The target is a NUDIX domain-containing protein from Planomicrobium sp. YIM 101495.

Target sequence: MRNDKEEGDDQLSYREQLRQRVGQAPLLLVKATVAVLDKRHRILLVKREQDAEWNIPEGFMELKETAEETGQRIVFTLAGLKLGELGLLGVYSGEQYYTVSEQGEATYPVILNFVSKDIKEIPNEPQHTEAIEARFFPLDQLPAETAQLANEVIQQYGPAFF

Starting minibinder sequence: PADPADRGPQYLKLAVRKLPDSYEAFIYLISADGIITLIRYIRARSIEEALEKFRGVVAYFESEYGIELPPEVEREFEEKLRR

The two are predicted to dock like this:
């Protein structure tokens, strides 16, 4: 879940800008995940400073980008990896993905689950990130502290990764 | 636990950005066959802090994969920070 800033300036994400206008009202927002696979059949997981769990790269779509660009941006921002082509695995949505922040802010995400095996060269300049570490894990040796969303994507779409 | 395929020689690649009041870096651990194994991000307010954090990252990588990185990696990182 992204940072919930209630007071804004012109640097706010689209989601944060909406929250300033609607408060706690439910929002229907587009989110992407990206299963990034390497040639050794390992999957990229990221770990944020405030979290104990490893998760698949995920984040909300911003205005003026495509869903594929959202996935590319998320991985670039969280892991410092530039991706080329993304493929769509499927879509999660509905009540089971409903979330409420500590401030009571409700979100119903439409989650576009992407896969990419197209890791490009390492960029020269990093972006600011909340992630501390990104690591490739064998699909049969995921860390014990793997987030539920990552487990669901891997269980459902793992056969389609290759 | 480390993938058995990553127990051979490893290399670092460094992406560094200088900001007005801080330094950022992604530190990539790369296997001999060119595959990225592990990525760490650091941010620091000074070169001294960045070097301290970098030493911690190197130690972590060496422990995690049972490897020894070339001692020159710290000098290379420092050179990038000072450019």
């Amino acid at each position: 879940m992204r940072n919930d800033k209630e007071e804004g300036d012109d640097q706010l994400s689209y989601r944060e800008q909406l929250r300033q206008r609607v408060g706690q009202a439910p929002l229907l927002l587009v989110k992407a995940t990206v299963a990034v696979l390497d040639k050794r059949h390992r999957i990229l997981l990221v770990k944020r400073e405030q979290d104990a769990e490893w998760n698949i790269p995920e984040g909300f779509m911003e205005l003026k980008e495509t869903a594929e660009e959202t996935g590319q941006r998320i991985v670039f921002t969280l892991a410092g990896l530039k991706l080329g082509e993304l493929g769509l695995l499927g879509v999660y949505s509905g009540e089971q993905y409903y979330t409420v922040s500590e401030q009571g802010e409700a979100t119903y995400p439409v989650i576009l689950n992407f896969v990419s095996k197209d890791i490009k060269e390492i960029p020269n300049e990093p972006q600011h990130t909340e992630a501390i570490e990104a690591r490739f894990f064998p699909l049969d040796q995921l860390p014990a502290e793997t987030a539920q969303l990552a487990n669901e994507v891997i269980q459902q779409y793992g056969p389609a990764f290759f | 636990p480390a993938d058995p395929a990553d127990r051979g020689p490893q290399y670092l690649k460094l992406a560094v950005r200088k900001l007005p009041d801080s330094y950022e870096a992604f530190i990539y651990l790369i296997s001999a066959d060119g595959i990225i194994t592990l990525i760490r991000y650091i941010r620091a307010r000074s070169i001294e802090e960045a070097l301290e954090k970098f030493r911690g990252v190197v130690a972590y990588f060496e422990s995690e994969y049972g490897i020894e990185l070339p001692p020159e990696v710290e000098r290379e990182f420092e050179e990038k920070l000072r450019r």

All complexes are computed models, and all binding outcomes are predictions rather than measurements.

## Trial 1: Arg17, Glu24 and Ile36

With Arg17 to Ala, Glu24 to Asp and Ile36 to Met, the binder's predicted hold on the target loosens sharply. In the starting design, Arg17 hydrogen-bonds to the backbone of target Pro126, Glu24 hydrogen-bonds to target His128, and Ile36 rests against target Ile122 and Phe136. The variant cannot be placed reliably, and no single substitution can be blamed. The starting design remains the parent, the best design so far.

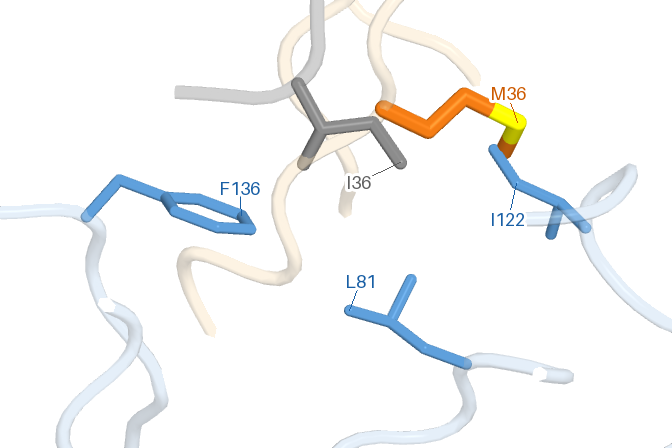
Ile36 to Met, overlaid on the parent's pose, with the old side chain gray, the new one orange, and target Leu81, Ile122 and Phe136 blue. Dashes in these pictures mark polar contacts in a single prediction; the discussion ignores those that don't recur across predictions.

## Trial 2: Asp3, Asp6 and Glu64

Against the parent, Asp3 to Asn, Asp6 to Glu and Glu64 to Asp are predicted to make a poorer binder. Loop residues 3 and 6 lose their salt bridges to target Arg42, and residue 6 also loses target Arg40. On the helix, Asp64 only grazes target Arg135, the former partner of Glu64. Any of these losses could matter, and the parent stays.

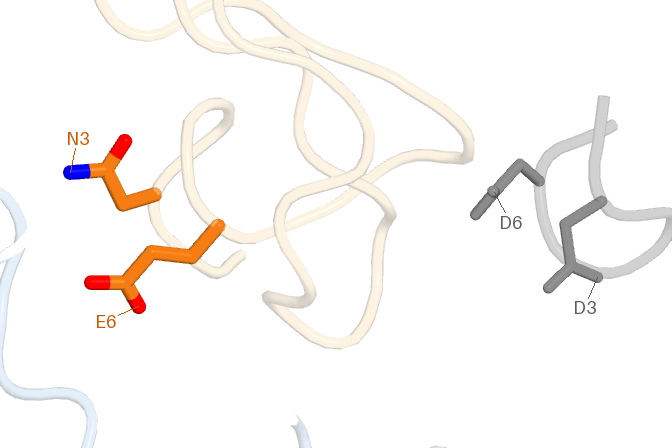
Asp3 to Asn and Asp6 to Glu, with the parent overlaid on the new pose.

## Trial 3: Thr37

Against the target, the Thr37 to Pro variant is predicted to perform worse than the parent. Thr37, in the binder's third strand, makes a backbone hydrogen bond with target Phe136. That bond disappears, as do nearby links to target Arg40 and Arg42. Proline lacks an amide hydrogen and probably disrupts the strand pairing, so threonine stays.

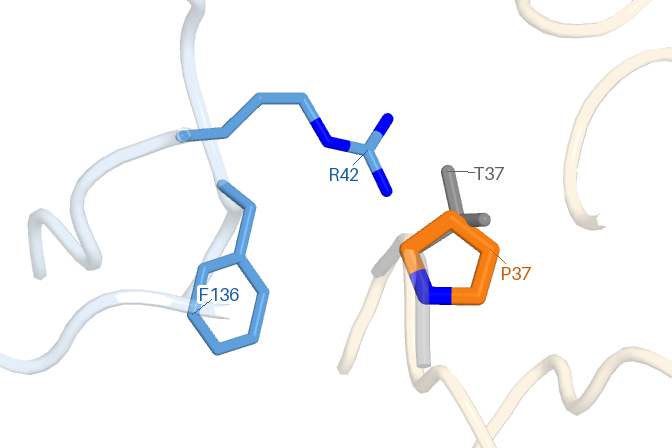
Thr37 to Pro, with target Arg42 and Phe136.

## Trial 4: Ala15

With Ala15 to Asp, the modelled hold weakens greatly. Ala15, in the first strand, lightly brushes target loop residues Pro123, Asn124 and Pro126. The variant has no dependable pose and is dropped. A charge may be costly so close to this loop.

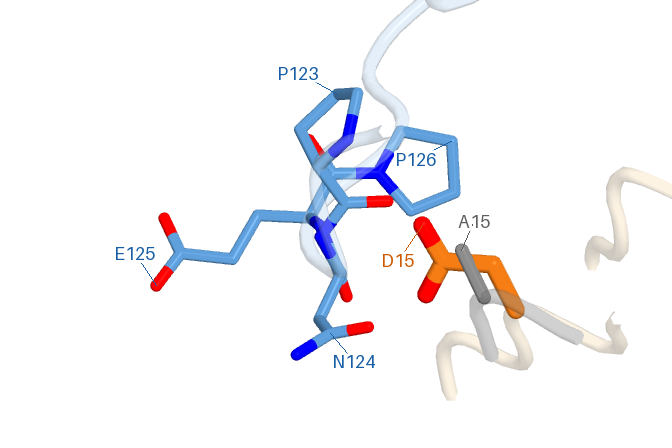
Ala15 to Asp, beside target Pro123, Asn124, Glu125 and Pro126.

## Trial 5: Ala15 again

Compared with the parent, Ala15 to Glu is predicted to give a poorer binder. Glutamate lies against target Asn124 and Pro126, and binder Tyr65 gains a hydrogen bond to target Arg135, so the contacts do not explain the decline. As with aspartate, the charge may be unwelcome. The parent is unchanged.

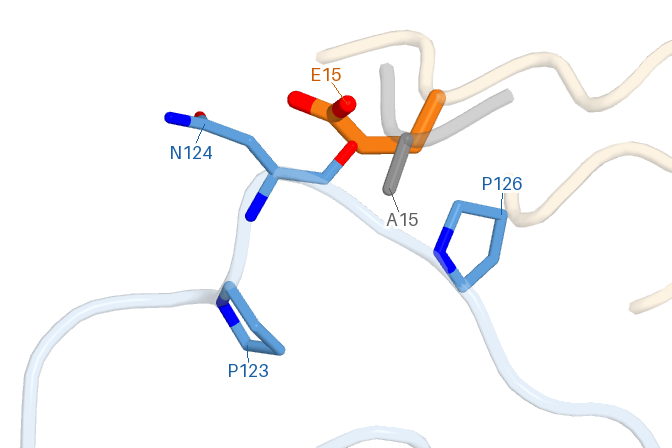
Ala15 to Glu, beside target Pro123, Asn124 and Pro126.

## Trial 6: Ile39

The Ile39 to Asp variant is expected to perform far worse than the parent. Ile39, in the third strand, nestles against target Ala79, Leu81 and Ala134 and pairs with the backbone of the last. The variant finds no reliable placement and is discarded. This nonpolar patch probably cannot accommodate a buried charge.

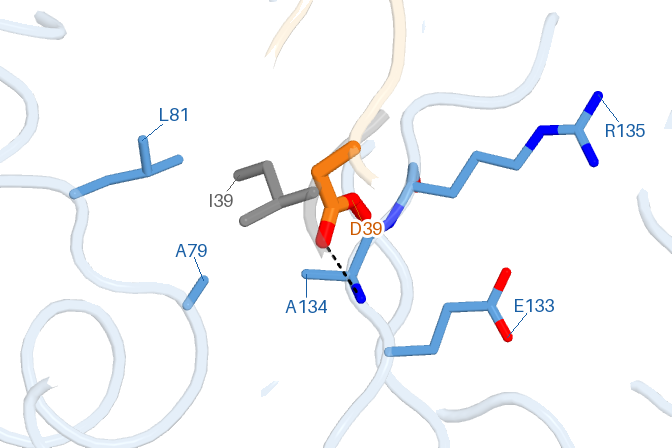
Ile39 to Asp, with target Ala79, Leu81 and Ala134.

## Trial 7: Ala15, Tyr65 and Glu72

With Ala15 to Val, Tyr65 to Phe and Glu72 to Asp, the predicted hold tightens greatly. Val15 presses on target Pro126 and helix residue Phe65 on target Arg135, where their predecessors made only glancing contact. Loop residue 72 has no lasting contact in either form. Binder Phe26 gains target Gln127, while binder Arg17 loses its hydrogen bond to target Pro126. Better nonpolar packing is a plausible cause, though no substitution is tested alone. All three carry into the new parent.

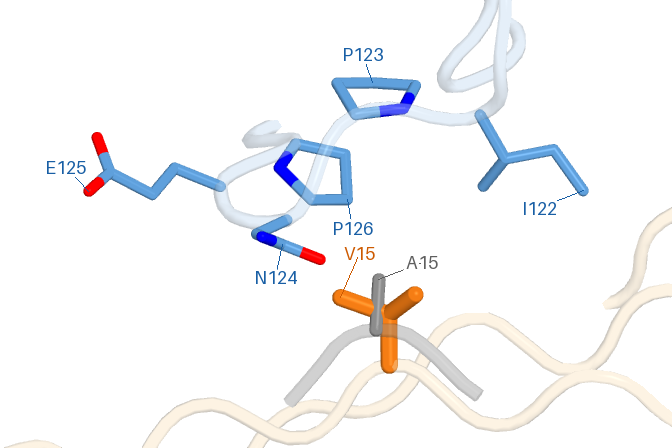
Ala15 to Val, beside target residues Ile122 through Pro126.

## Trial 8: Ala5, Arg17 and Asp33

Against the new parent, Ala5 to Glu, Arg17 to His and Asp33 to Trp are predicted to leave a far poorer binder. In the parent, Ala5 touches target Arg40, Asp33 forms a salt bridge with it, and Arg17 lies against target Gln127. The variant has no trustworthy pose, and the three effects cannot be separated. None is kept.

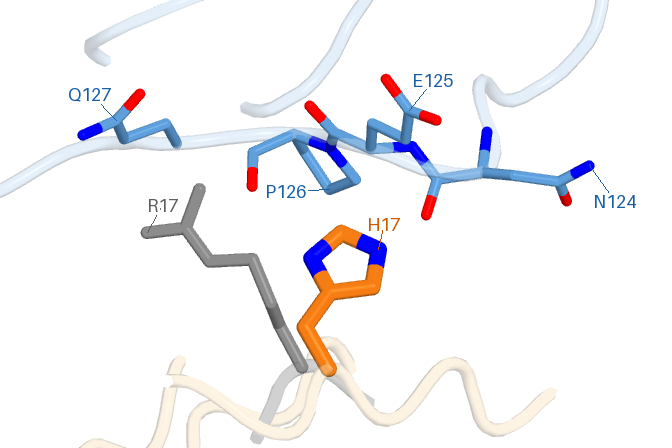
Arg17 to His, overlaid on the parent's pose, with target Asn124 through Gln127.

## Trial 9: Glu64

Against the target, the Glu64 to Asp variant is computed to perform far worse than the parent. Glu64 lies along target Arg135 and forms a salt bridge with it, whereas Asp64 makes no stable contact. The charge is the same, so the shorter reach is the likely problem. Glutamate stays.

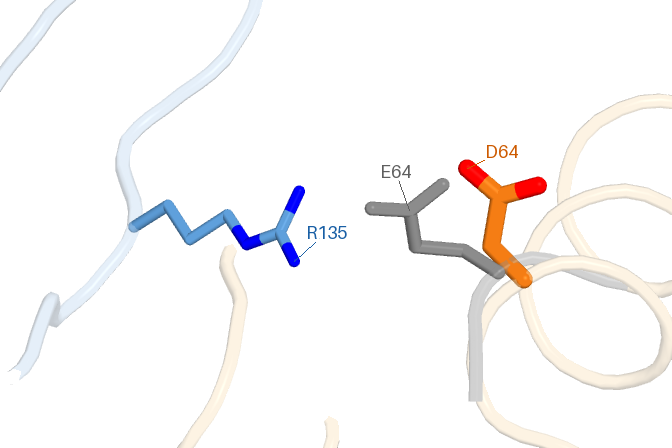
Glu64 to Asp, with target Arg135.

## Trial 10: Phe65

With Phe65 to Gln, the predicted hold loosens sharply. Residue 65 loses target Arg135, binder Thr37 loses its backbone bond to target Phe136, and binder Leu38 and Arg40 lose their packing and salt bridge, respectively, with target Glu133. The aromatic ring may help seat the neighbouring strand, and it is retained.

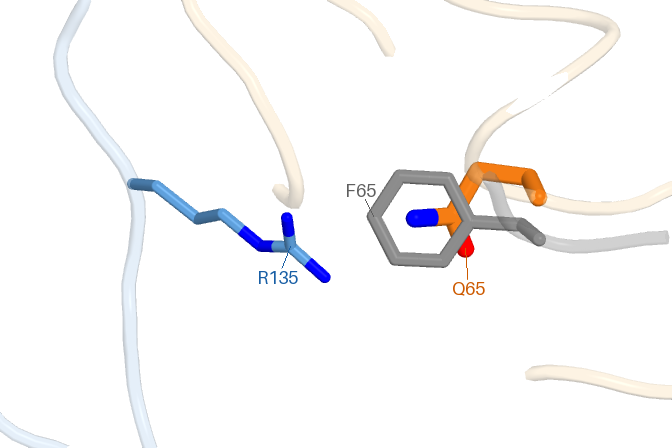
Phe65 to Gln, with target Arg135.

## Trial 11: Ile39 again

Relative to the parent, Ile39 to Leu is predicted to make a much poorer binder. Isoleucine fits against target Leu81 and Ala134, while the leucine variant cannot be positioned with confidence. Together with the aspartate result, this suggests that the site needs a particular shape as well as nonpolar character. Isoleucine stays.

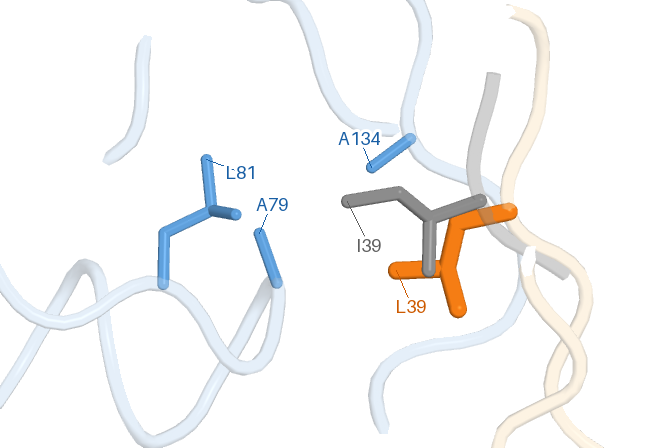
Ile39 to Leu, with target Ala79, Leu81 and Ala134.

## Trial 12: Asp33

The Asp33 to Leu variant is predicted to perform far worse than the parent. Leucine cannot make this loop residue's salt bridge to target Arg40, and the variant's pose is uncertain. A bulky nonpolar group may suit the loop poorly, which would also fit tryptophan in trial 8. Aspartate is retained.

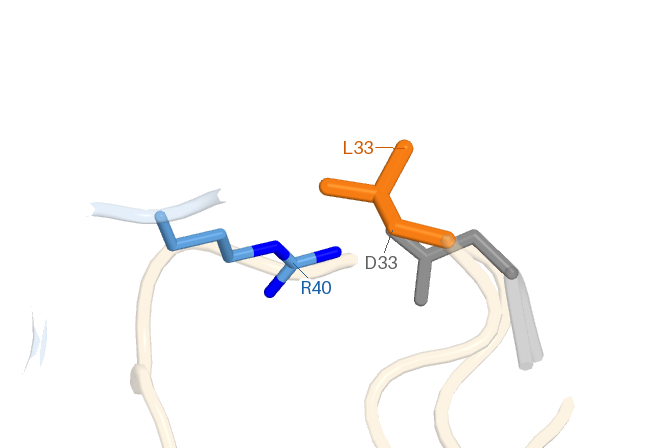
Asp33 to Leu, overlaid on the parent's pose, with target Arg40.

## Trial 13: Ile35

With Ile35 to Ser, the modelled hold tightens. This loop residue trades packing against target Arg40 for a hydrogen bond to it, and a small polar group plausibly suits the arginine better. Binder Asp3 gains a salt bridge to that arginine as Asp33 loses its own, so the Asp33 bridge alone may not explain trial 12. The binder's own Arg40 also loses a hydrogen bond to target Ile132. Ser35 joins the parent.

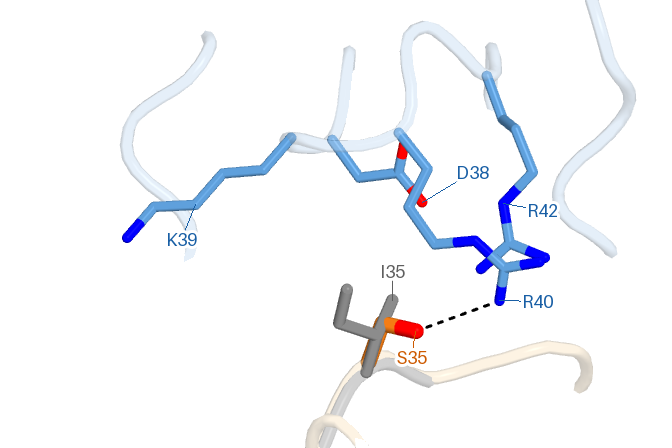
Ile35 to Ser, with target Asp38, Lys39, Arg40 and Arg42.

## Trial 14: Leu38

Against the parent, Leu38 to Arg is predicted to leave a poorer binder. Leu38, in the third strand, lies against target Glu133 and Arg135. Arginine forms a salt bridge with the glutamate but brings its positive charge close to target Arg135, and the repulsion probably outweighs the gain. The substitution is dropped.

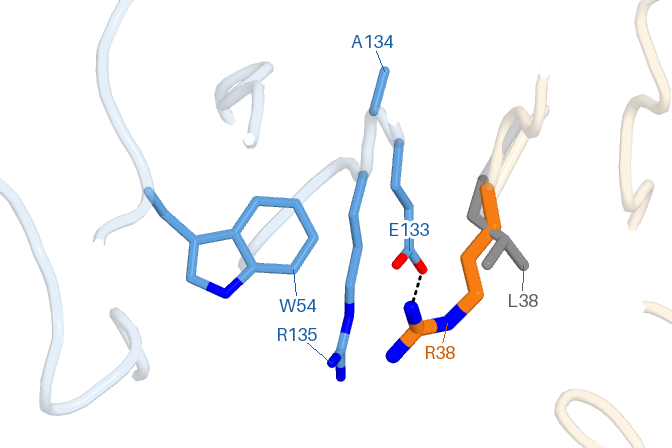
Leu38 to Arg, with target Trp54, Glu133, Ala134 and Arg135.

## Trial 15: Ala5

Against the target, the Ala5 to Pro variant is expected to perform far worse than the parent. Target Arg40 loses its contact with binder residue 5, its salt bridge to binder Asp6 and its hydrogen bond to binder Ser31. Proline's restricted backbone may redirect the N-terminal loop. Alanine stays.

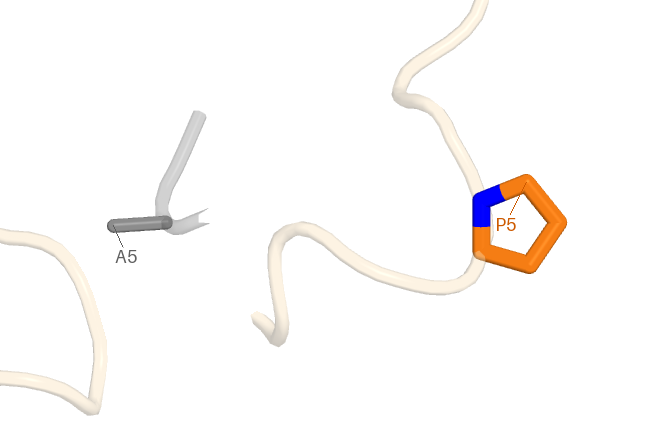
Ala5 to Pro, with the parent overlaid on the new pose.

## Trial 16: Leu38 again

With Leu38 to Ser, the predicted hold tightens. Serine replaces leucine's packing with a hydrogen bond to target Glu133, and binder Tyr60 gains one to target Arg135. A small, neutral, polar residue seems to engage the glutamate without the repulsion that arginine brings. Ser38 is kept.

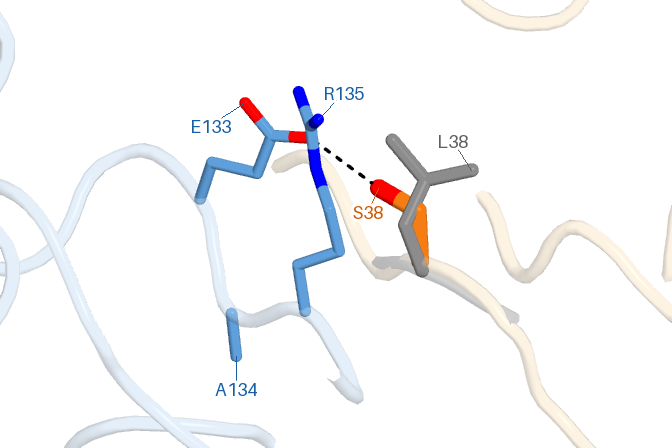
Leu38 to Ser, with target Glu133, Ala134 and Arg135.

## The resulting design

The best design comes from trial 16 and is predicted to bind far better than the start. It carries Ala15 to Val, Ile35 to Ser, Leu38 to Ser, Tyr65 to Phe and Glu72 to Asp.

Final sequence: PADPADRGPQYLKLVVRKLPDSYEAFIYLISADGSITSIRYIRARSIEEALEKFRGVVAYFESEFGIELPPDVEREFEEKLRR

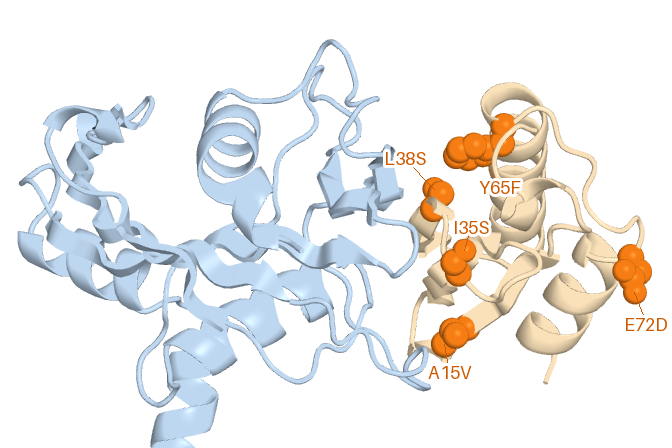
The whole final complex, with the target pale blue, the binder pale orange and side chains that differ from the start as orange spheres.

## What the target wants

The predictions favor a binder strand whose residues 37, 39 and 41 pair with the backbone of target Phe136, Ala134 and Ile132. They prefer isoleucine at 39, against target Ala79, Leu81 and Ala134, and disfavor aspartate or even leucine there, as well as proline at 37.

Around target Glu133 and Arg135, they favor a small polar serine at binder position 38, the full reach of glutamate at 64 and phenylalanine at 65. Arginine at 38, aspartate at 64 and glutamine at 65 each weaken predicted binding.

Near target Arg40, the favored binder has acidic Asp3 and Asp6, hydrogen-bonding Ser31 and Ser35, and aspartate at 33, and it avoids proline at 5 and leucine at 33. Beside target Pro126, the predictions disfavor acids at binder position 15 and lean toward a small nonpolar residue, although valine is tested only alongside other substitutions.